The target is an anti-sigma factor antagonist from Bacillota.

Target sequence (residues cited without a prefix): MKEVTVQELKPAITIALSGTIDSGNAEEFGAEVIAAYDSAPGDIRFLCKELEFIDSTTLGTFVKILKHVKTDGHKMRLEGLNPHIKKLFVICALDTIMEIAS

Starting antibody Fv (heavy chain H: and light chain L:, each numbered sequentially): VH: QVQLVQSGAEVKKPGASVKVSCKAFGYNVLKYNLHWVRQAPGQGLEWVGWISFKFDAYNYAQKFQGRVTMTRDTSISTAYMELSRLRSDDTAVYYCARQPISKDKGRPADYWGQGTMVTVSS VL: DIQMTQSPSSVSASVGDRVTIACRASQSINNNLNWYQQRPGKAPQLLIYAASNLHSGVPSRFSGSGSGTDFTLTINSLQPEDFATYYCQQSLTGLLTFGGGTKLEIK

Here is the predicted structure of the unmutated complex.
Amino acid sequence: MKEVTVQELKPAITIALSGTIDSGNAEEFGAEVIAAYDSAPGDIRFLCKELEFIDSTTLGTFVKILKHVKTDGHKMRLEGLNPHIKKLFVICALDTIMEIAS
Amino acid sequence: QVQLVQSGAEVKKPGASVKVSCKAFGYNVLKYNLHWVRQAPGQGLEWVGWISFKFDAYNYAQKFQGRVTMTRDTSISTAYMELSRLRSDDTAVYYCARQPISKDKGRPADYWGQGTMVTVSS
Amino acid sequence: DIQMTQSPSSVSASVGDRVTIACRASQSINNNLNWYQQRPGKAPQLLIYAASNLHSGVPSRFSGSGSGTDFTLTINSLQPEDFATYYCQQSLTGLLTFGGGTKLEIK
Repeated sequence: MKEVTVQELKPAITIALSGTIDSGNAEEFGAEVIAAYDSAPGDIRFLCKELEFIDSTTLGTFVKILKHVKTDGHKMRLEGLNPHIKKLFVICALDTIMEIAS
Repeated sequence: QVQLVQSGAEVKKPGASVKVSCKAFGYNVLKYNLHWVRQAPGQGLEWVGWISFKFDAYNYAQKFQGRVTMTRDTSISTAYMELSRLRSDDTAVYYCARQPISKDKGRPADYWGQGTMVTVSS
Repeated sequence: DIQMTQSPSSVSASVGDRVTIACRASQSINNNLNWYQQRPGKAPQLLIYAASNLHSGVPSRFSGSGSGTDFTLTINSLQPEDFATYYCQQSLTGLLTFGGGTKLEIK
């Protein structure tokens, strides 16, 4: 038994994503996440089961969010990405800087 | 003026569920998170969780994970807290409270609802 | 998780007295400490935020001090309406953590 009870991730925020995030709404999405984080700092858990589409602008937005929370020593995790979206993260090597889970 | 008006008292049997509402007046709900806090008779304040009105963001206290669901209907400025598989130690007054969304961390819960008594008895 | 400890759990005092209530955090929360007043049968009301700032409409006889782990609420010249329970609460994280409360009773 180890320090398993000390949860690897203890999110202060869970965010459920759905539909489409692209250049038309990615900036607002990023600002909303950062505002929620600033009000309740901690690790961020994105539930992506219903997320259908993102583009390169949105990938950049996730990087901006990561950079913001990382300055406080916090991290972010994306869960439930469909295979097509997950591939976009992997192609851009974002899986090496943020946690991508099933 | 700012007001949070909660639904009326509930009496439930163990194993049932309860859903408490909190309707906001006099402010823009999109600029505040809504917290739920409970208080058992003669006891202190216990945080249950929070929900955003603006988008699907929330967090629940670990003690309530799997038993609590918080929802909102922004069109009527109303938040809901549902607690399932009730037991006698869930007997408490349940409060909603708003917290400003701000880049300044550590903002307090500045306005509270009147409370909703939930009694769980066999 | 951050734990908040209040002391004393109760205090008896007379109108006109000066009362101090202590709150300690299990780790530094900087100035992210709020105080609430709860009168019997009523919802809590915000009293002080960010350790030392009076919320709108709060009388100047209330003051807060401290930073890091140790905080104090002081009531100068206690009034009859001040007999209530007082809670400290940390807001450094997204988890609102309350102290156990201090009941202020009339002597």

All structures and outcomes here are computed rather than measured, and real binding may differ.

Trial 1. Is H:F55L a predicted gain, loss or neutral change for binding, relative to the starting template?

Result: A large gain. In CDR-H2, H:F55 rests against I15 and the helix residues E32, V33 and A36. Leucine keeps only E32 and V33, but the binder shifts, bringing H:N59 against I13, H:Q62 against P11 and H:Q65 against V6. The smaller hydrophobic side chain may allow a better overall fit. This variant becomes the template.

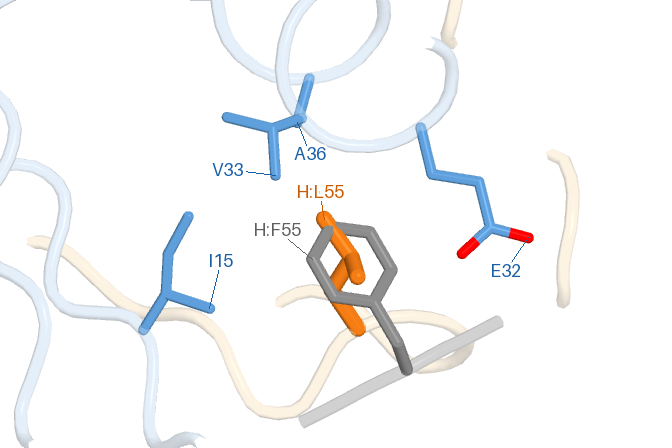
H:F55L beside I15, E32, V33 and A36, with the old side chain gray, the new one orange and target residues blue. Each close-up shows one of several predicted models, with close polar atoms joined by dashes; only those that persist from model to model count as bonds in the text.

Trial 2. Were the binder to carry H:W50V and H:G106N, how would it fare against the target?

Result: Likely far worse than the template. H:W50 in CDR-H2 lies against I13 and A40, while H:G106 in CDR-H3 grazes D38. The variant cannot be placed reliably on the target. Losing tryptophan's broad nonpolar face is a plausible cause, though neither change is tested alone.

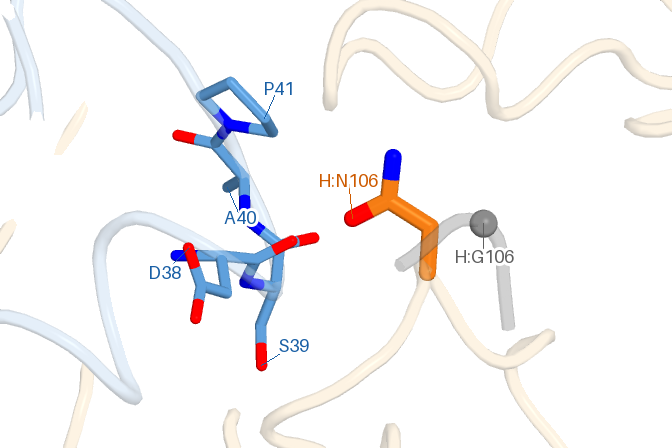
H:G106N with D38, S39, A40 and P41.

Trial 3. Is predicted binding lost with H:N33Y?

Result: Yes, it declines sharply. H:N33 in CDR-H1 only brushes S39 and A40. Tyrosine presses against these and A36, and hydrogen-bonds to the A36 backbone. H:A57 gains contact with I15, while H:Q65 leaves V6. The added contacts do not explain the decline, though the bulky ring may disturb the fit.

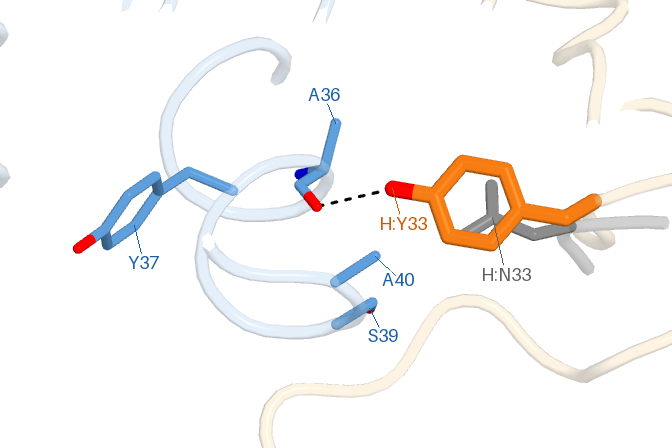
H:N33Y with A36, Y37, S39 and A40.

Trial 4. What happens to predicted affinity when H:S102A and H:D104G are introduced?

Result: It holds about steady. In CDR-H3, alanine keeps the backbone hydrogen bond from H:S102 to S39, suggesting that the serine hydroxyl is dispensable. Glycine turns the faint contact of H:D104 with D38 into a backbone hydrogen bond. H:Q99 and H:R107 settle against S39 and H:A57 against I15, but H:Q65 loses V6. The template stays unchanged.

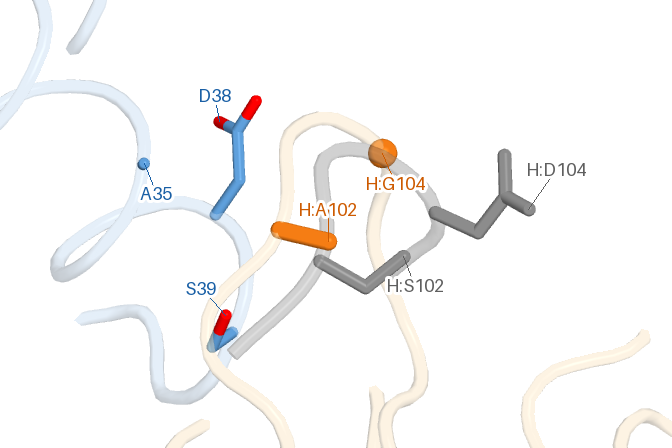
H:S102A and H:D104G with A35, D38 and S39.

Trial 5. Is the variant with H:D56K and H:Y58P expected to bind more tightly or more loosely than the template?

Result: Much more loosely. In CDR-H2, H:D56 and H:Y58 make backbone-to-backbone hydrogen bonds with A16 and T14 respectively, and the tyrosine also leans on T14. No dependable binding arrangement emerges for the variant. Proline lacks an amide hydrogen and could break this strand pairing, although the charge reversal may also contribute.

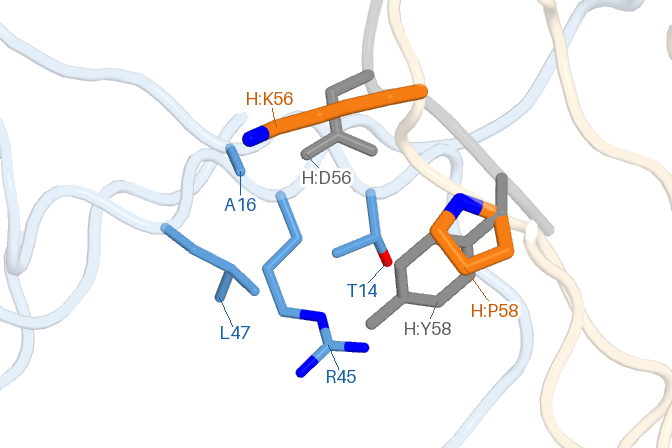
H:D56K and H:Y58P laid onto the template's pose, with T14, A16, R45 and L47.

Trial 6. Do H:Y58F and H:G106L amount to a gain, a loss or no difference in modelled binding?

Result: A large loss. Phenylalanine keeps tyrosine's backbone bond and packing with T14. Leucine lies against S39, where glycine only skimmed D38. The binder shifts, gaining a salt bridge from H:K54 to E28 but losing the contacts of H:N59 with I13, H:Q62 with P11 and H:Q65 with V6. Added bulk in CDR-H3 may drive this, but the missing hydroxyl cannot be excluded.

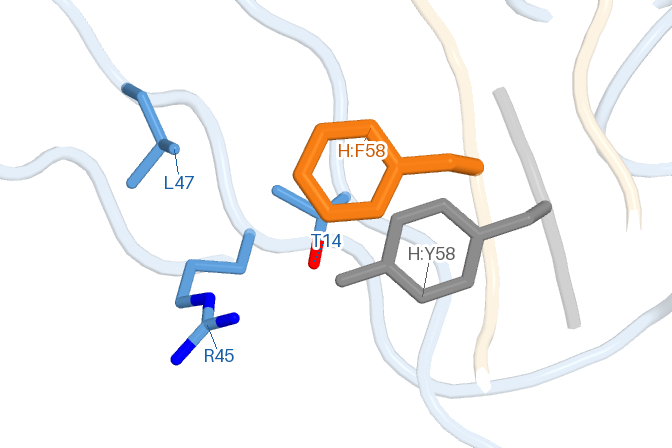
H:Y58F with T14, R45 and L47.

Trial 7. Were the binder to carry H:L34I and H:L55F, how would it compare with the template?

Result: Likely far worse. Position H:34 in CDR-H1 has no lasting target contact with either side chain. Restored phenylalanine adds I15 and A36 to leucine's contacts with E32 and V33, while H:Q65 loses V6. The outcome agrees with trial 1, which isolates the preference for leucine at H:55.

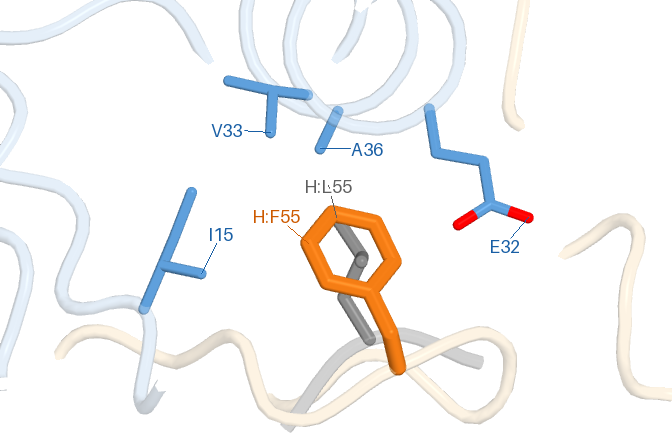
H:L55F with I15, E32, V33 and A36.

Trial 8. Is predicted binding lost with H:S102R?

Result: Yes, it declines. Serine's backbone hydrogen bond to S39 disappears, and arginine makes only glancing contact with D38 and S39. H:K105 also comes away from P41. The long side chain may keep CDR-H3 from sitting close to the end of the helix.

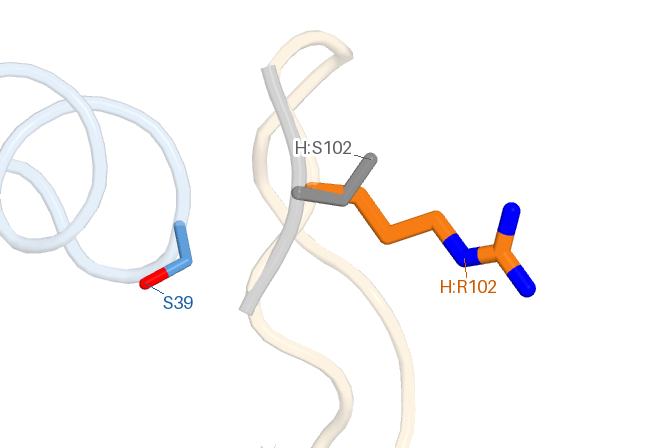
H:S102R with S39.

Trial 9. What happens to computed affinity when H:Y58P and L:T93S are introduced?

Result: It falls steeply. In the template, H:Y58 pairs with T14, and L:T93 in CDR-L3 lightly touches A40 and P41. The variant's placement is too uncertain to assign contacts. As in trial 5, disrupted backbone pairing is a reasonable inference, though proline again comes with another change.

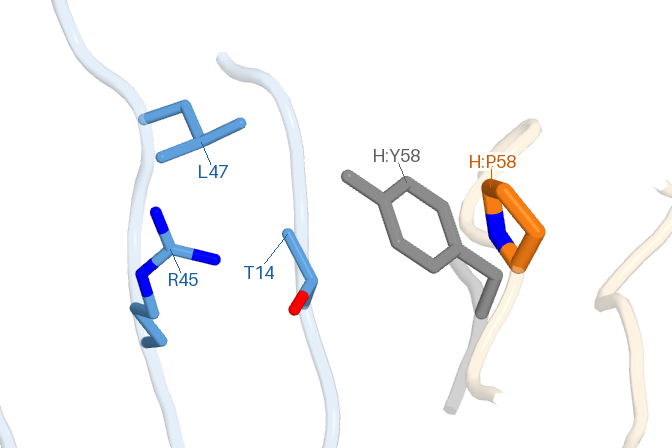
H:Y58P with T14, R45 and L47.

Trial 10. Are H:S102E and H:P108I expected to make binding tighter or looser?

Result: Looser. Glutamate gives up serine's backbone bond to S39 and finds no stable partner, while H:108, also in CDR-H3, has none before or after. H:N33 and H:I101 now engage S39, and H:R107 bonds to the D38 backbone, but packing by H:N59 on I13, H:Q62 on P11 and H:Q65 on V6 is lost. A negative charge near D38 or the loss of proline's rigidity could be responsible.

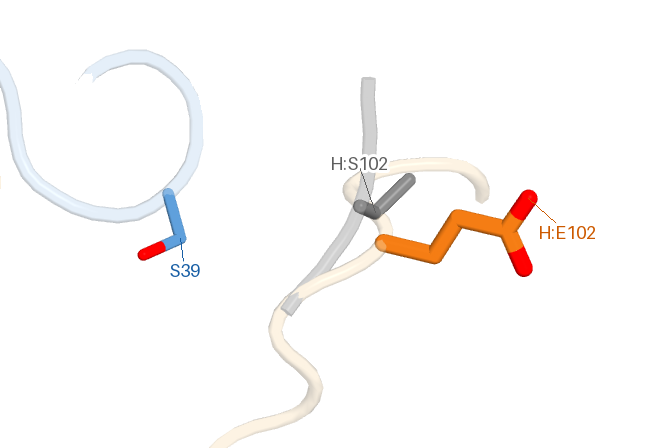
H:S102E with S39.

Trial 11. Is the combination of H:Y58M and L:G94S a gain, a loss or neutral for predicted binding?

Result: A loss. Methionine keeps the backbone bond to T14 without tyrosine's packing. In CDR-L3, serine retains glycine's backbone bond to P41, adds further hydrogen bonding to that backbone and rests against A40. H:A57 also reaches I15. These contacts do not clearly explain the loss or single out either change.

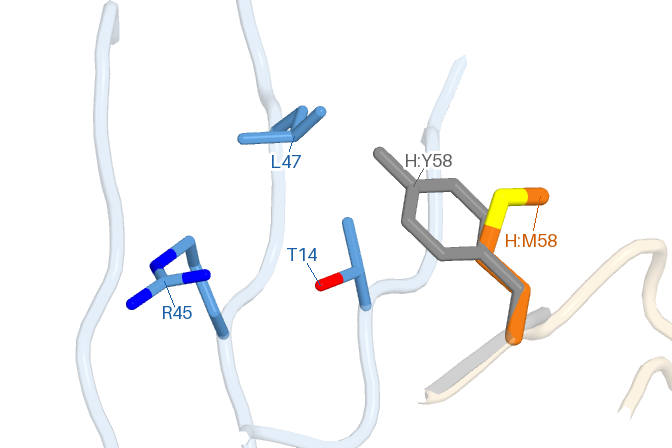
H:Y58M with T14, R45 and L47.

Trial 12. Were the binder to carry L:G94K, how would it fare?

Result: Likely far worse than the template. L:G94 bonds backbone to backbone with P41, whereas the lysine variant yields no trustworthy pose. Such a close approach probably leaves little room for a long, charged side chain.

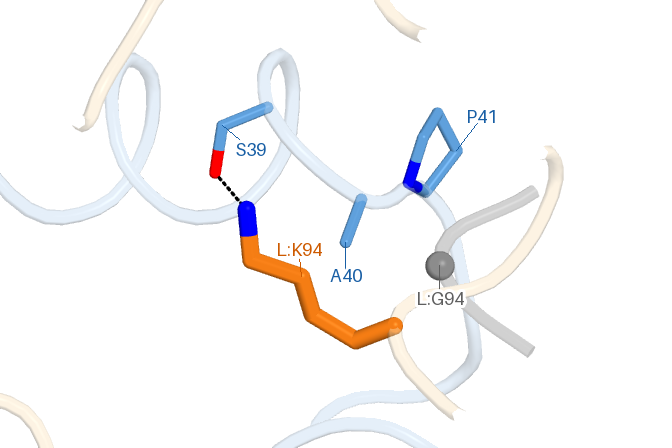
L:G94K with S39, A40 and P41.

Trial 13. Is predicted binding lost with H:L34I and H:Y58T?

Result: No, it improves. Position H:34 still makes no steady target contact. Threonine keeps the backbone bond to T14 while giving up tyrosine's packing, so the contacts alone do not explain the gain. Its beta-branched side chain favors extended backbones and may support strand pairing, while isoleucine could adjust the antibody's internal packing. Neither change is isolated, and both enter the template.

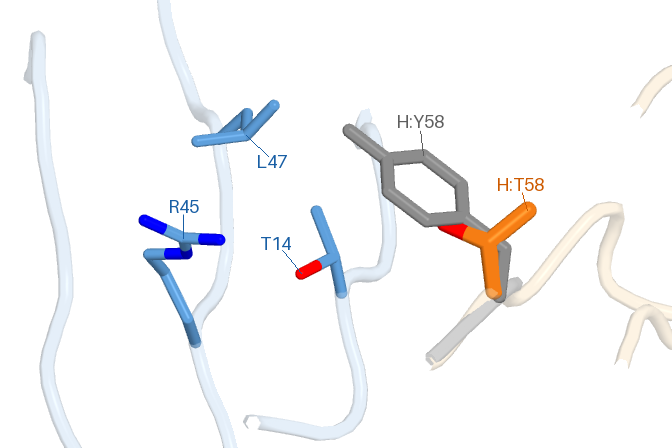
H:Y58T with T14, R45 and L47.

Trial 14. What happens to expected affinity when H:A57V is introduced?

Result: It drops sharply. H:A57 in CDR-H2 sits just within reach of the strand residues I13, T14 and I15. With valine, no reliable complex is predicted. Its extra methyl groups may crowd the strand and disturb the neighboring backbone pairing.

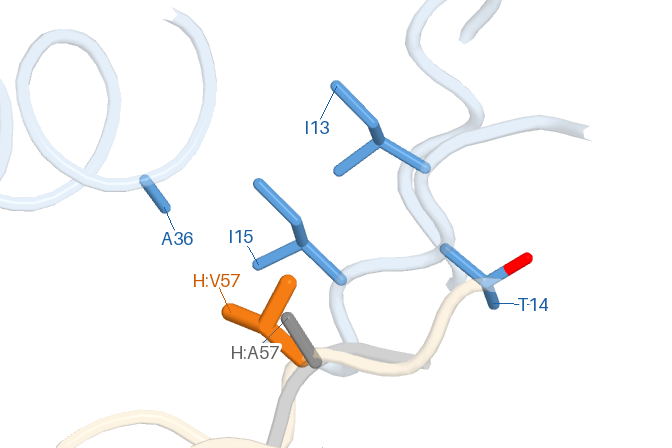
H:A57V with I13, T14, I15 and A36.

Trial 15. Is the L:L92Y variant predicted to bind more tightly or more loosely than the template?

Result: Neither; it is expected to bind about as well. Both leucine and tyrosine merely graze P41, so this CDR-L3 position appears peripheral enough to accept a ring without benefiting from it. The change is not kept.

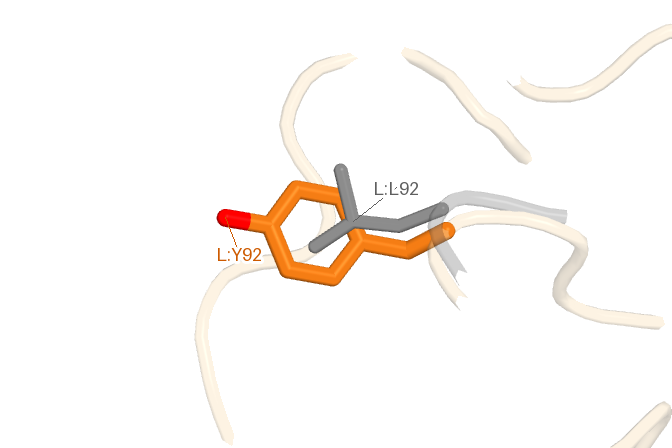
L:L92Y, with no target residue close enough to be drawn.

Trial 16. Do H:K105R and L:G94D bring a gain, a loss or no difference in predicted binding?

Result: A loss. In the current template, H:K105 of CDR-H3 only brushes D38. Arginine lies against D38 and P41 and forms salt bridges with D38 and D72. Aspartate keeps glycine's backbone bond to P41 and presses against P41 and G42. H:A57 gains I15, while H:N59 loses P11. The richer contacts do not account for the outcome, though replacing glycine might strain CDR-L3.

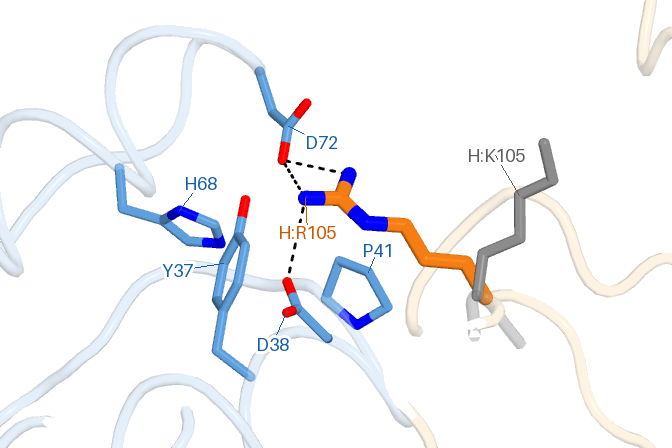
H:K105R with Y37, D38, P41, H68 and D72.

The best design overall comes from trial 13. It carries H:L34I, H:F55L and H:Y58T, has a confidently modelled interface and is predicted to bind far better than the starting antibody.

Final sequence: VH: QVQLVQSGAEVKKPGASVKVSCKAFGYNVLKYNIHWVRQAPGQGLEWVGWISFKLDATNYAQKFQGRVTMTRDTSISTAYMELSRLRSDDTAVYYCARQPISKDKGRPADYWGQGTMVTVSS VL: DIQMTQSPSSVSASVGDRVTIACRASQSINNNLNWYQQRPGKAPQLLIYAASNLHSGVPSRFSGSGSGTDFTLTINSLQPEDFATYYCQQSLTGLLTFGGGTKLEIK

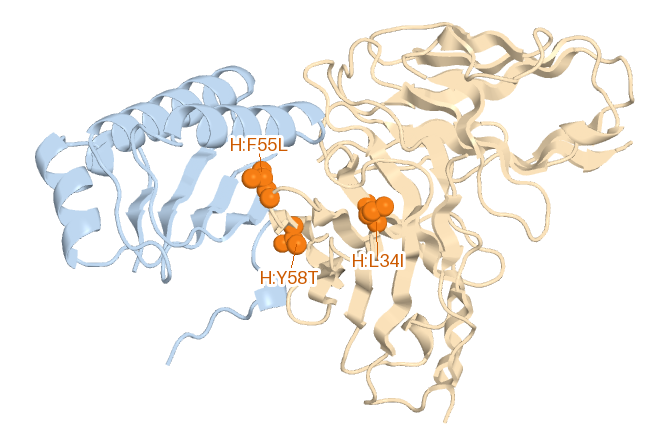
The final complex, with the target pale blue, the binder pale orange and the side chains from H:L34I, H:F55L and H:Y58T as orange spheres.

The predictions favor a binder whose CDR-H2 runs along the target's strand, with H:T58 bonding to the backbone of T14 and H:N59 to that of A12. Threonine at H:58 does well alongside isoleucine at H:34. Nearby, they favor a small alanine at H:57, leucine over phenylalanine at H:55 against E32 and V33, and probably the broad ring of H:W50 against I13 and A40. The framework extends this surface, with H:Q62 at E8 and P11 and H:Q65 at V6.

Around the end of the helix and the following loop, the predictions favor small residues that allow backbone hydrogen bonds: serine or alanine at H:102 for S39, and glycine at L:94 for P41. H:Q99 also bonds to S39, while the nonpolar H:I101 and L:L95 cover A35 and P11.

They argue against tyrosine at H:33, valine at H:57 and long, charged side chains at H:102 or L:94. Proline at H:58 and replacements for H:G106 also look unfavorable, though only paired changes support this. Extra contacts, even salt bridges, are no assurance of better predicted binding.